Biochemist: The target is a bacterial HTH arsR-type domain-containing protein: MRDLLAITKALGDENRLRALGLLEGRELCLCQIIEVLALAPSTVSRHMAILHQARLVESRKQGRWAYFRLADVDSRAGKASKTDAPPAEAGPALALVLASLKSSTQGKTDQKQLKQVLKLEPEELCRQQSCRSGCA

The starting binder is a nanobody, numbered sequentially like the target: QVQLVESGGGLVQAGGSLRLSCAASGFTVRTLTIYWYRQAPGKEREWVAAISAYGSSTEYADSVKGRFTISRDNAKNTVYLQMNSLKPEDTAVYYCYVELGKAYWGQGTQVTVSA

This is the structural model for those sequences.
Amino acid sequence: MRDLLAITKALGDENRLRALGLLEGRELCLCQIIEVLALAPSTVSRHMAILHQARLVESRKQGRWAYFRLADVDSRAGKASKTDAPPAEAGPALALVLASLKSSTQGKTDQKQLKQVLKLEPEELCRQQSCRSGCA
Amino acid sequence: QVQLVESGGGLVQAGGSLRLSCAASGFTVRTLTIYWYRQAPGKEREWVAAISAYGSSTEYADSVKGRFTISRDNAKNTVYLQMNSLKPEDTAVYYCYVELGKAYWGQGTQVTVSA
């Protein structure tokens, strides 16, 4: 019940649903997610933290860049004996969100924008965003 | 370093079978959608099959349905394409593909099906 409650709270935001849709079958850097969502970087970072706390996404760092992917709900190895293991409800919840976005206008628009974003090297995009938000 | 290395191609007679492998390094295949594409001489690269991260669902181009099977071995970090009932029109270089911040392609493996 507690895991389900955390998941439903995390899913209660349109932009968090959009972020989950972007991650279907792929890994993205935070900058790529920011570019598609078109929100302030701190706002997107907070959204990704909420999704991570609900164990709907996993993250890694490479250099100074954060990368995200959907939680590995199909792992049979039990390798996450830690509290990071996705809850049993994560798989069905993600499946529901992804199916809904696949048929939605917003989900289709986001996928088209993502295709353009993926043409840039992730590090170059992140640098461009830093310039837009912090350059003179 | 992200790498995809295809293998298992070769020359086979029509009606025969081949199993292609896509060995991945620098990332794990379990949570990603992995695609097979092929490119015949003089044609554009075309999608053949995909295996999704969740539900282990598979999708196929109409031209290969019922003949090709995509599968995944997470312990070996490898995706397979079992190709049965091969036809001369299946002759192509076969590539695996993944999206990890950007597009990554393997080097490809040649499949040649003789009449």

Structural biologist: All the structures and binding effects we discuss are computed predictions, not measurements.

Biochemist: For the first trial, predict the consequence of R30Q for target engagement.

Structural biologist: Probably weaker engagement. The substitution removes a positive charge from the binder's CDR1. Neither version settles into a reliable position on the target, so I can't point to a lost contact. The starting sequence remains the baseline.

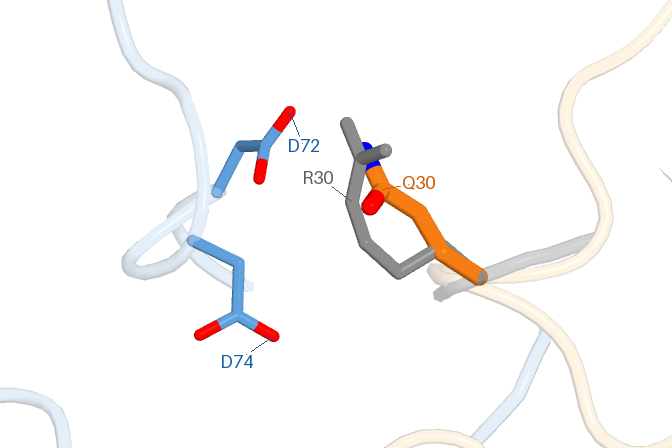
R30Q near target D72 and D74, with the old binder laid onto the new pose, the old side chain gray, the new one orange and target residues blue. Throughout, dashed lines are the polar contacts of just the one model drawn; the text counts only contacts that most of the models share.

Biochemist: What is your verdict on E99N: a help, a hindrance, or neither?

Structural biologist: A predicted hindrance. A CDR3 carboxylate becomes a shorter, neutral amide, and the docking remains too uncertain to explain the decline.

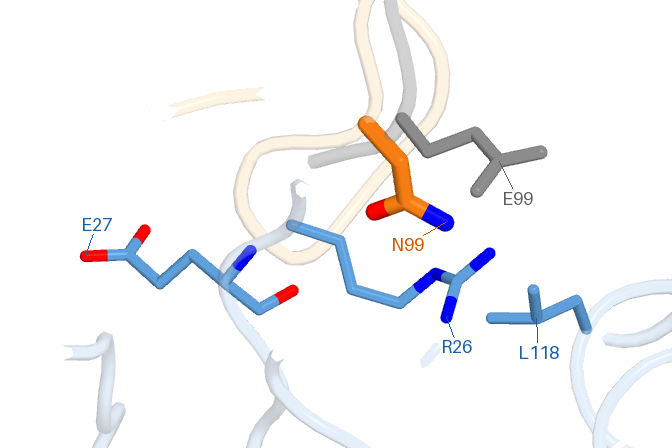
E99N with target R26, E27 and L118.

Biochemist: If you tried Y54R/E99P/K102N, what would you anticipate for binding?

Structural biologist: A decline, by the prediction. CDR2 trades an aromatic ring for a positive charge, while CDR3 loses two charges and acquires a rigid proline. Without a dependable pose, I can't single out a cause.

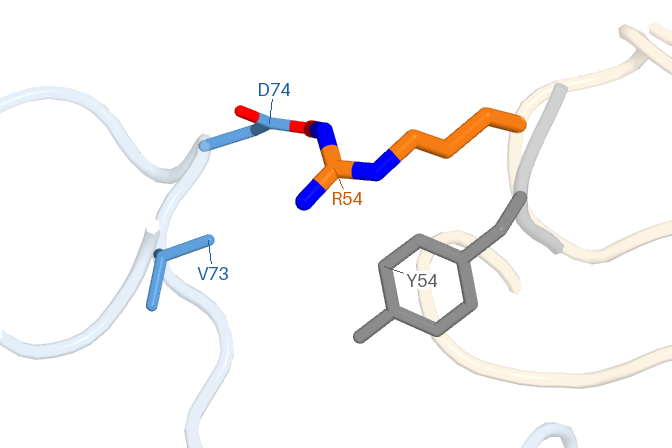
Y54R near target V73 and D74, with the old binder laid onto the new pose.

Biochemist: Tell me whether G101E affects binding.

Structural biologist: It seems to: predicted binding weakens. An acidic side chain replaces a flexible CDR3 glycine, and the binder's placement is still unresolved.

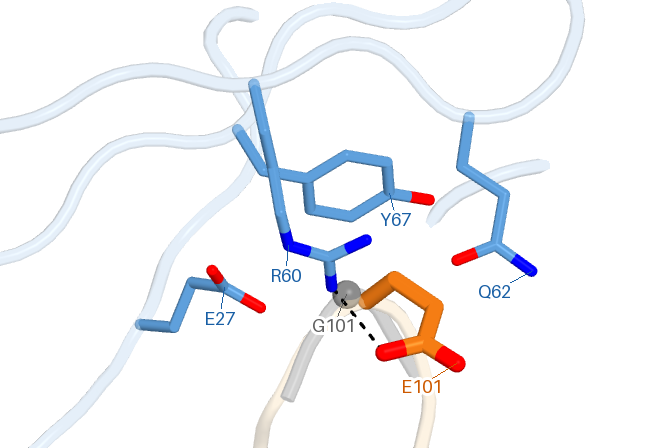
G101E near target E27, R60, Q62 and Y67, with the old binder laid onto the new pose.

Biochemist: Does R30Q/L32I/G101P fare as well as the baseline?

Structural biologist: No, it is expected to bind less well. CDR1 loses a charge and gains a beta-branched residue, while proline restricts CDR3. R30Q is unfavorable alone, but with no trustworthy contacts I can't judge the other two.

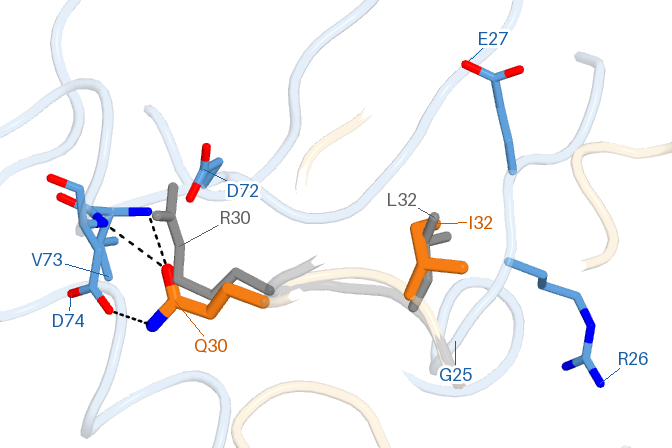
R30Q and L32I near target G25 to E27 and D72 to D74, with the old binder laid onto the new pose.

Biochemist: What does L100G do to target engagement?

Structural biologist: It probably weakens it. Glycine removes a hydrophobic side chain and loosens CDR3, though the pose is too doubtful to say whether either matters.

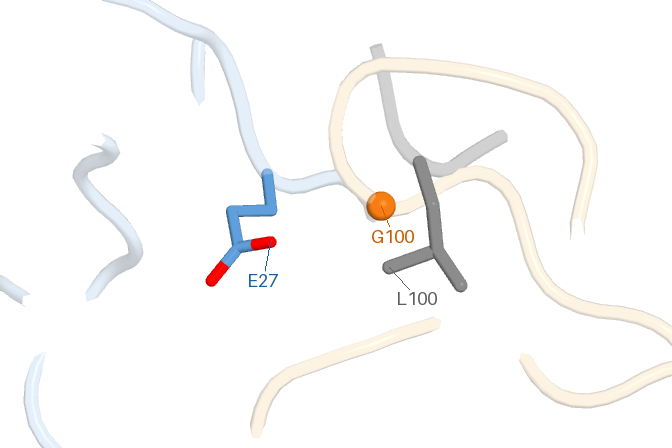
L100G with target E27.

Biochemist: Is T33L/Y54W/G55N a help, a hindrance, or neither?

Structural biologist: A hindrance, computationally. All three add bulk, one in CDR1 and two in CDR2, without yielding a convincing complex. The baseline is still the starting sequence.

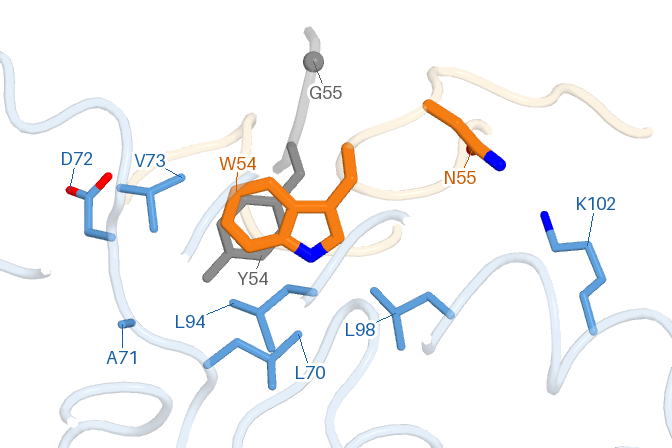
Y54W and G55N with target L70 to V73, L94, L98 and K102.

Biochemist: What would you anticipate from A53G?

Structural biologist: A predicted improvement, and it becomes the baseline. The binder now adopts a credible pose, yet G53 makes no consistent contact with the target. Removing the methyl group may let CDR2 take a more suitable shape, but the contacts themselves don't explain the gain.

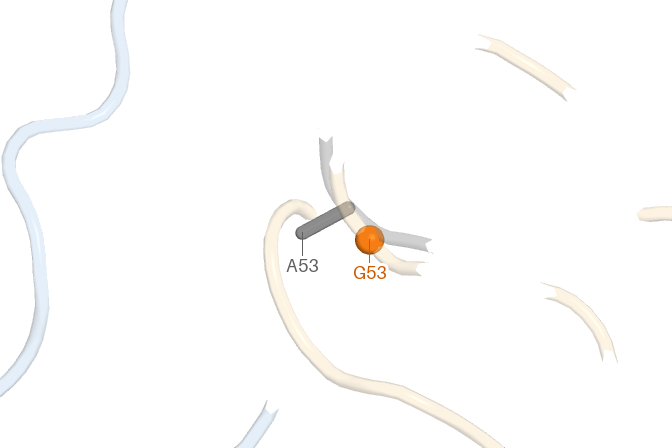
A53G, with no target residue close enough to be drawn.

Biochemist: Does E99L affect binding?

Structural biologist: It appears to: modelled binding weakens. In the baseline, binder E99 forms a salt bridge with target R26, rests against R26 and L118, and makes a backbone-to-backbone hydrogen bond with target E27. With leucine the pose becomes uncertain again. Leucine cannot pair with arginine's charge, so I infer that the carboxylate matters, which also fits the decline with E99N.

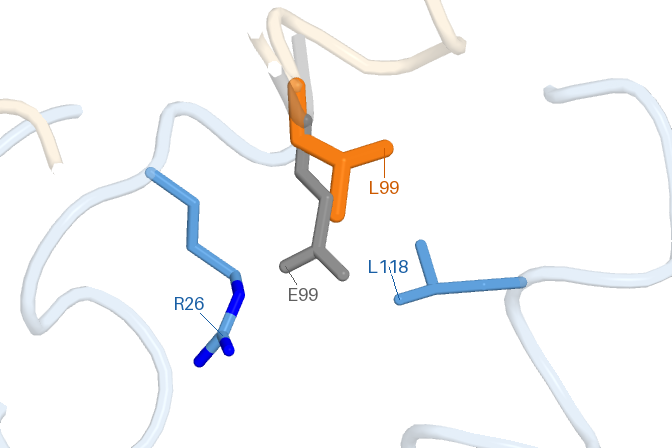
E99L with target R26 and L118.

Biochemist: Does the T33I variant hold onto the target as well as before?

Structural biologist: No, its predicted hold is weaker. Binder T33 lies against G25 in a target loop, their backbones hydrogen-bonded, and isoleucine leaves no reliable pose. A larger, wholly nonpolar side chain may suit that close approach poorly. We keep the A53G baseline.

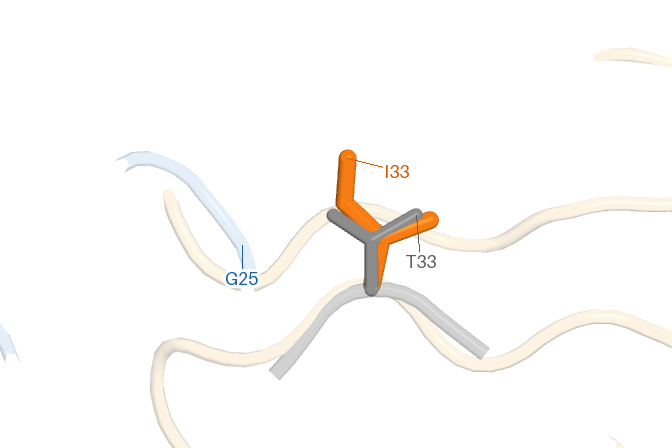
T33I with target G25.

Biochemist: Predict the consequence of L32I/T33N/K102R.

Structural biologist: Probably stronger engagement, so all three enter the baseline. In CDR3, binder K102 forms a salt bridge with target E121 and touches P122. Arginine keeps both and adds a salt bridge with E123, perhaps because its broad guanidinium group can serve two carboxylates. Binder N33 preserves the packing and backbone bond with target G25, while I32 retains target G25 and R26 but loses R69. The extra salt bridge is a plausible reason for the gain, though this trial doesn't isolate it.

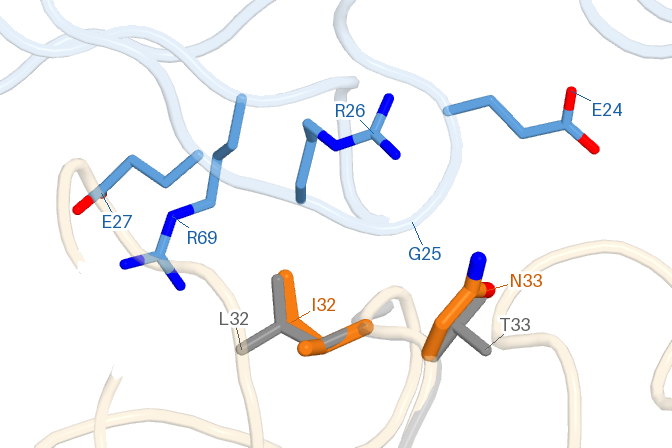
L32I and T33N with target E24 to E27 and R69.

Biochemist: And your verdict on Y54I/L100Y/G101L?

Structural biologist: A large predicted help, and this is the new baseline. Binder L101 keeps glycine's backbone hydrogen bonds to target E27 and Q32, and its side chain now covers E27, L28 and Y67 on the target's strands. Binder Y100 packs against target E27, as leucine does, and adds a hydrogen bond to R60. In CDR2, I54 keeps target V73 and exchanges tyrosine's contacts with L94 and L98 for L70.

Elsewhere, the backbones of binder T28 and R30 gain hydrogen bonds to target R69, which binder I32 now touches too. Binder E99 loses its backbone bond to target E27, and R102 loses target P122 and E123. The added packing and hydrogen bonds seem to outweigh those losses, but the credit belongs to the set.

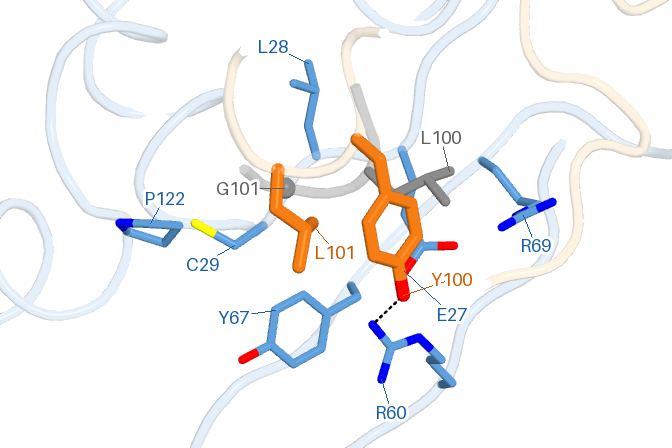
G101L and L100Y with target E27, L28, C29, R60, Y67, R69 and P122.

Biochemist: If you tried I32P, what would you expect?

Structural biologist: A steep predicted decline. Binder I32 nestles against target R26, E27 and R69, whereas the proline variant has no dependable placement. Proline offers less reach and constrains the backbone, which may distort CDR1 right beside N33 and its bond to target G25.

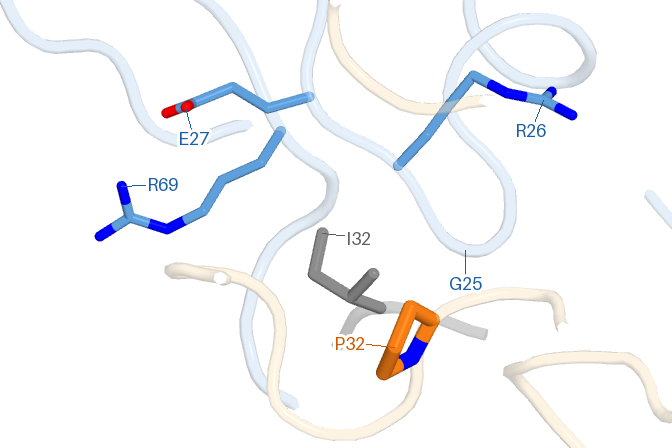
I32P with target G25, R26, E27 and R69.

Biochemist: Tell me whether Y100K affects binding.

Structural biologist: It seems to: computed binding weakens sharply. Lysine forms a salt bridge with target E27, but gives up tyrosine's hydrogen bond to target R60 and puts a positive charge near that arginine. Binder T28, R30 and T31 all lose their hydrogen bonds to target R69, and a new salt bridge from binder E59 to target K102 doesn't rescue the design. With opposite charges so close together, this patch appears to suit a neutral, hydrogen-bonding ring better than a cation. Y100 stays.

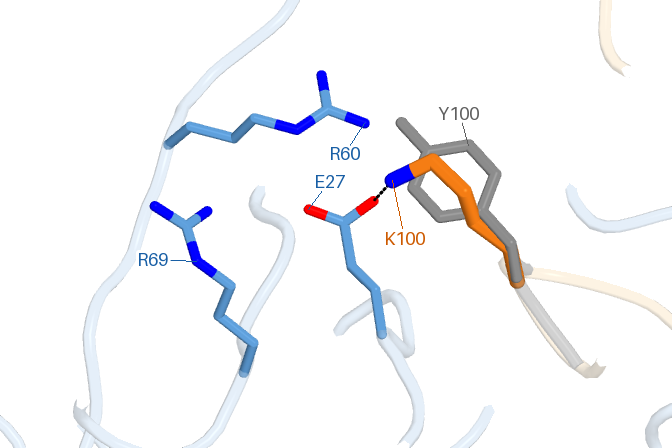
Y100K with target E27, R60 and R69.

Biochemist: Does the I32L variant hold on as well as the baseline?

Structural biologist: Yes, and even better in the prediction, so the original leucine returns to the baseline. It keeps target R26 and R69 and touches G25 in place of E27, while binder E99 recovers its backbone bond with target E27. Leucine branches farther from the backbone, which may let both loops seat more comfortably. This also suggests that the earlier triple gains despite L32I, although the surrounding sequence differs.

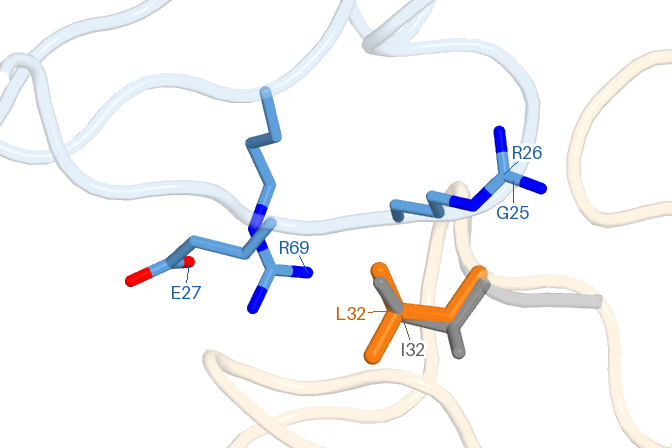
I32L with target G25, R26, E27 and R69.

Biochemist: What follows from T31N/I54H/Y100F?

Structural biologist: Probably much weaker engagement. Binder F100 still lies against target E27 but has no hydroxyl to bond with R60. Binder H54 only grazes target V73, where isoleucine packs against both L70 and V73. Binder N31 keeps the hydrogen bond to target R69 and adds one to the L70 backbone, but loses the packing on D72. Binder R102 also gains packing on target E121. The missing hydroxyl and reduced hydrophobic contact are both plausible causes, and I can't separate them.

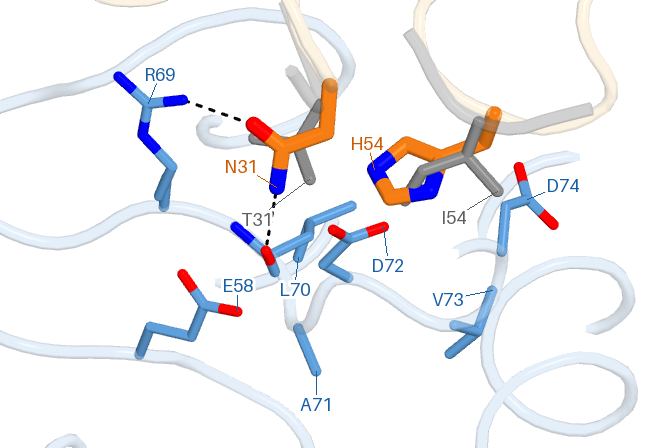
T31N and I54H with target E58 and R69 to D74.

Biochemist: Would you call L32Y a help, a hindrance, or neither?

Structural biologist: A major predicted hindrance. Leucine's fit against target G25, R26 and R69 gives way to an uncertain pose. The long, rigid ring may be too large for that space. Together with proline and isoleucine, this suggests that binder position 32 is selective about shape.

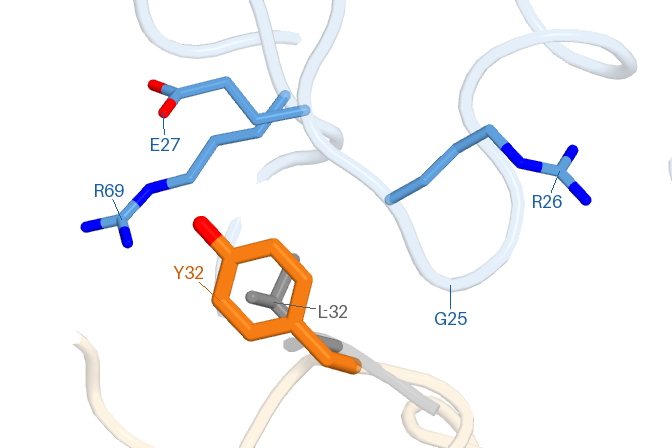
L32Y with target G25, R26, E27 and R69.

Biochemist: What would you anticipate from T28G/T31I/I54L?

Structural biologist: A predicted decline, so the baseline stands. Binder G28 loses the backbone hydrogen bond to target R69. Binder I31 touches target R69 and D72 but lacks threonine's hydrogen bond, and L32 slips away from target G25 and R69. Binder L54 keeps isoleucine's partners. Binder A103 gains a backbone bond with target L118, and R102 packs on target E121, apparently without compensating. I suspect the loosened grip around R69, though no substitution is isolated.

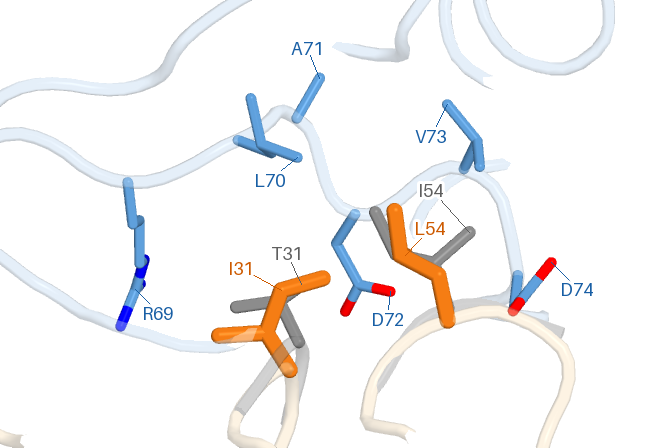
T31I and I54L with target R69 to D74.

Biochemist: Which design is best overall?

Structural biologist: The one carrying T33N/A53G/Y54I/L100Y/G101L/K102R, with a confidently modelled interface and far better predicted binding than the start: QVQLVESGGGLVQAGGSLRLSCAASGFTVRTLNIYWYRQAPGKEREWVAAISGIGSSTEYADSVKGRFTISRDNAKNTVYLQMNSLKPEDTAVYYCYVEYLRAYWGQGTQVTVSA

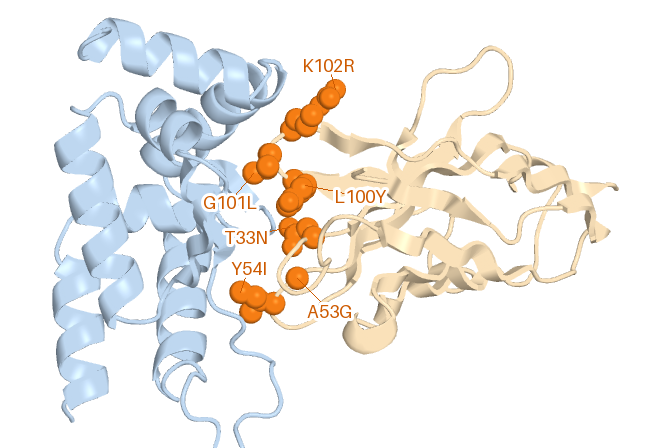
The whole final complex, with the target pale blue, the binder pale orange and side chains that differ from the start as orange spheres.

Biochemist: What does this target want from a binder?

Structural biologist: The predictions favor a binder that hydrogen-bonds to the backbone from target G25 to E27 and surrounds target R69. In CDR1, that means backbone bonds from T28 and R30 plus a hydrogen bond from T31 to that arginine, with R30 also pairing with target E58 and D72. Position 32 prefers leucine, and position 33 a compact polar residue against target G25.

In CDR2, they favor glycine at 53 and an aliphatic side chain at 54 against target L70 and V73, with the G55 backbone bonding to target D74. In CDR3, they favor glutamate at 99 for target R26 and K115, tyrosine at 100 for E27 and R60, leucine at 101 for L28 and Y67, and a positive charge at 102 for E121. The choices at 33, 54 and 100 to 102 enter in combinations, so their individual contributions are less certain.

They argue against proline or tyrosine at binder position 32, isoleucine at 33, an uncharged residue at 99, lysine at 100, and changes that loosen CDR1's hold on target R69.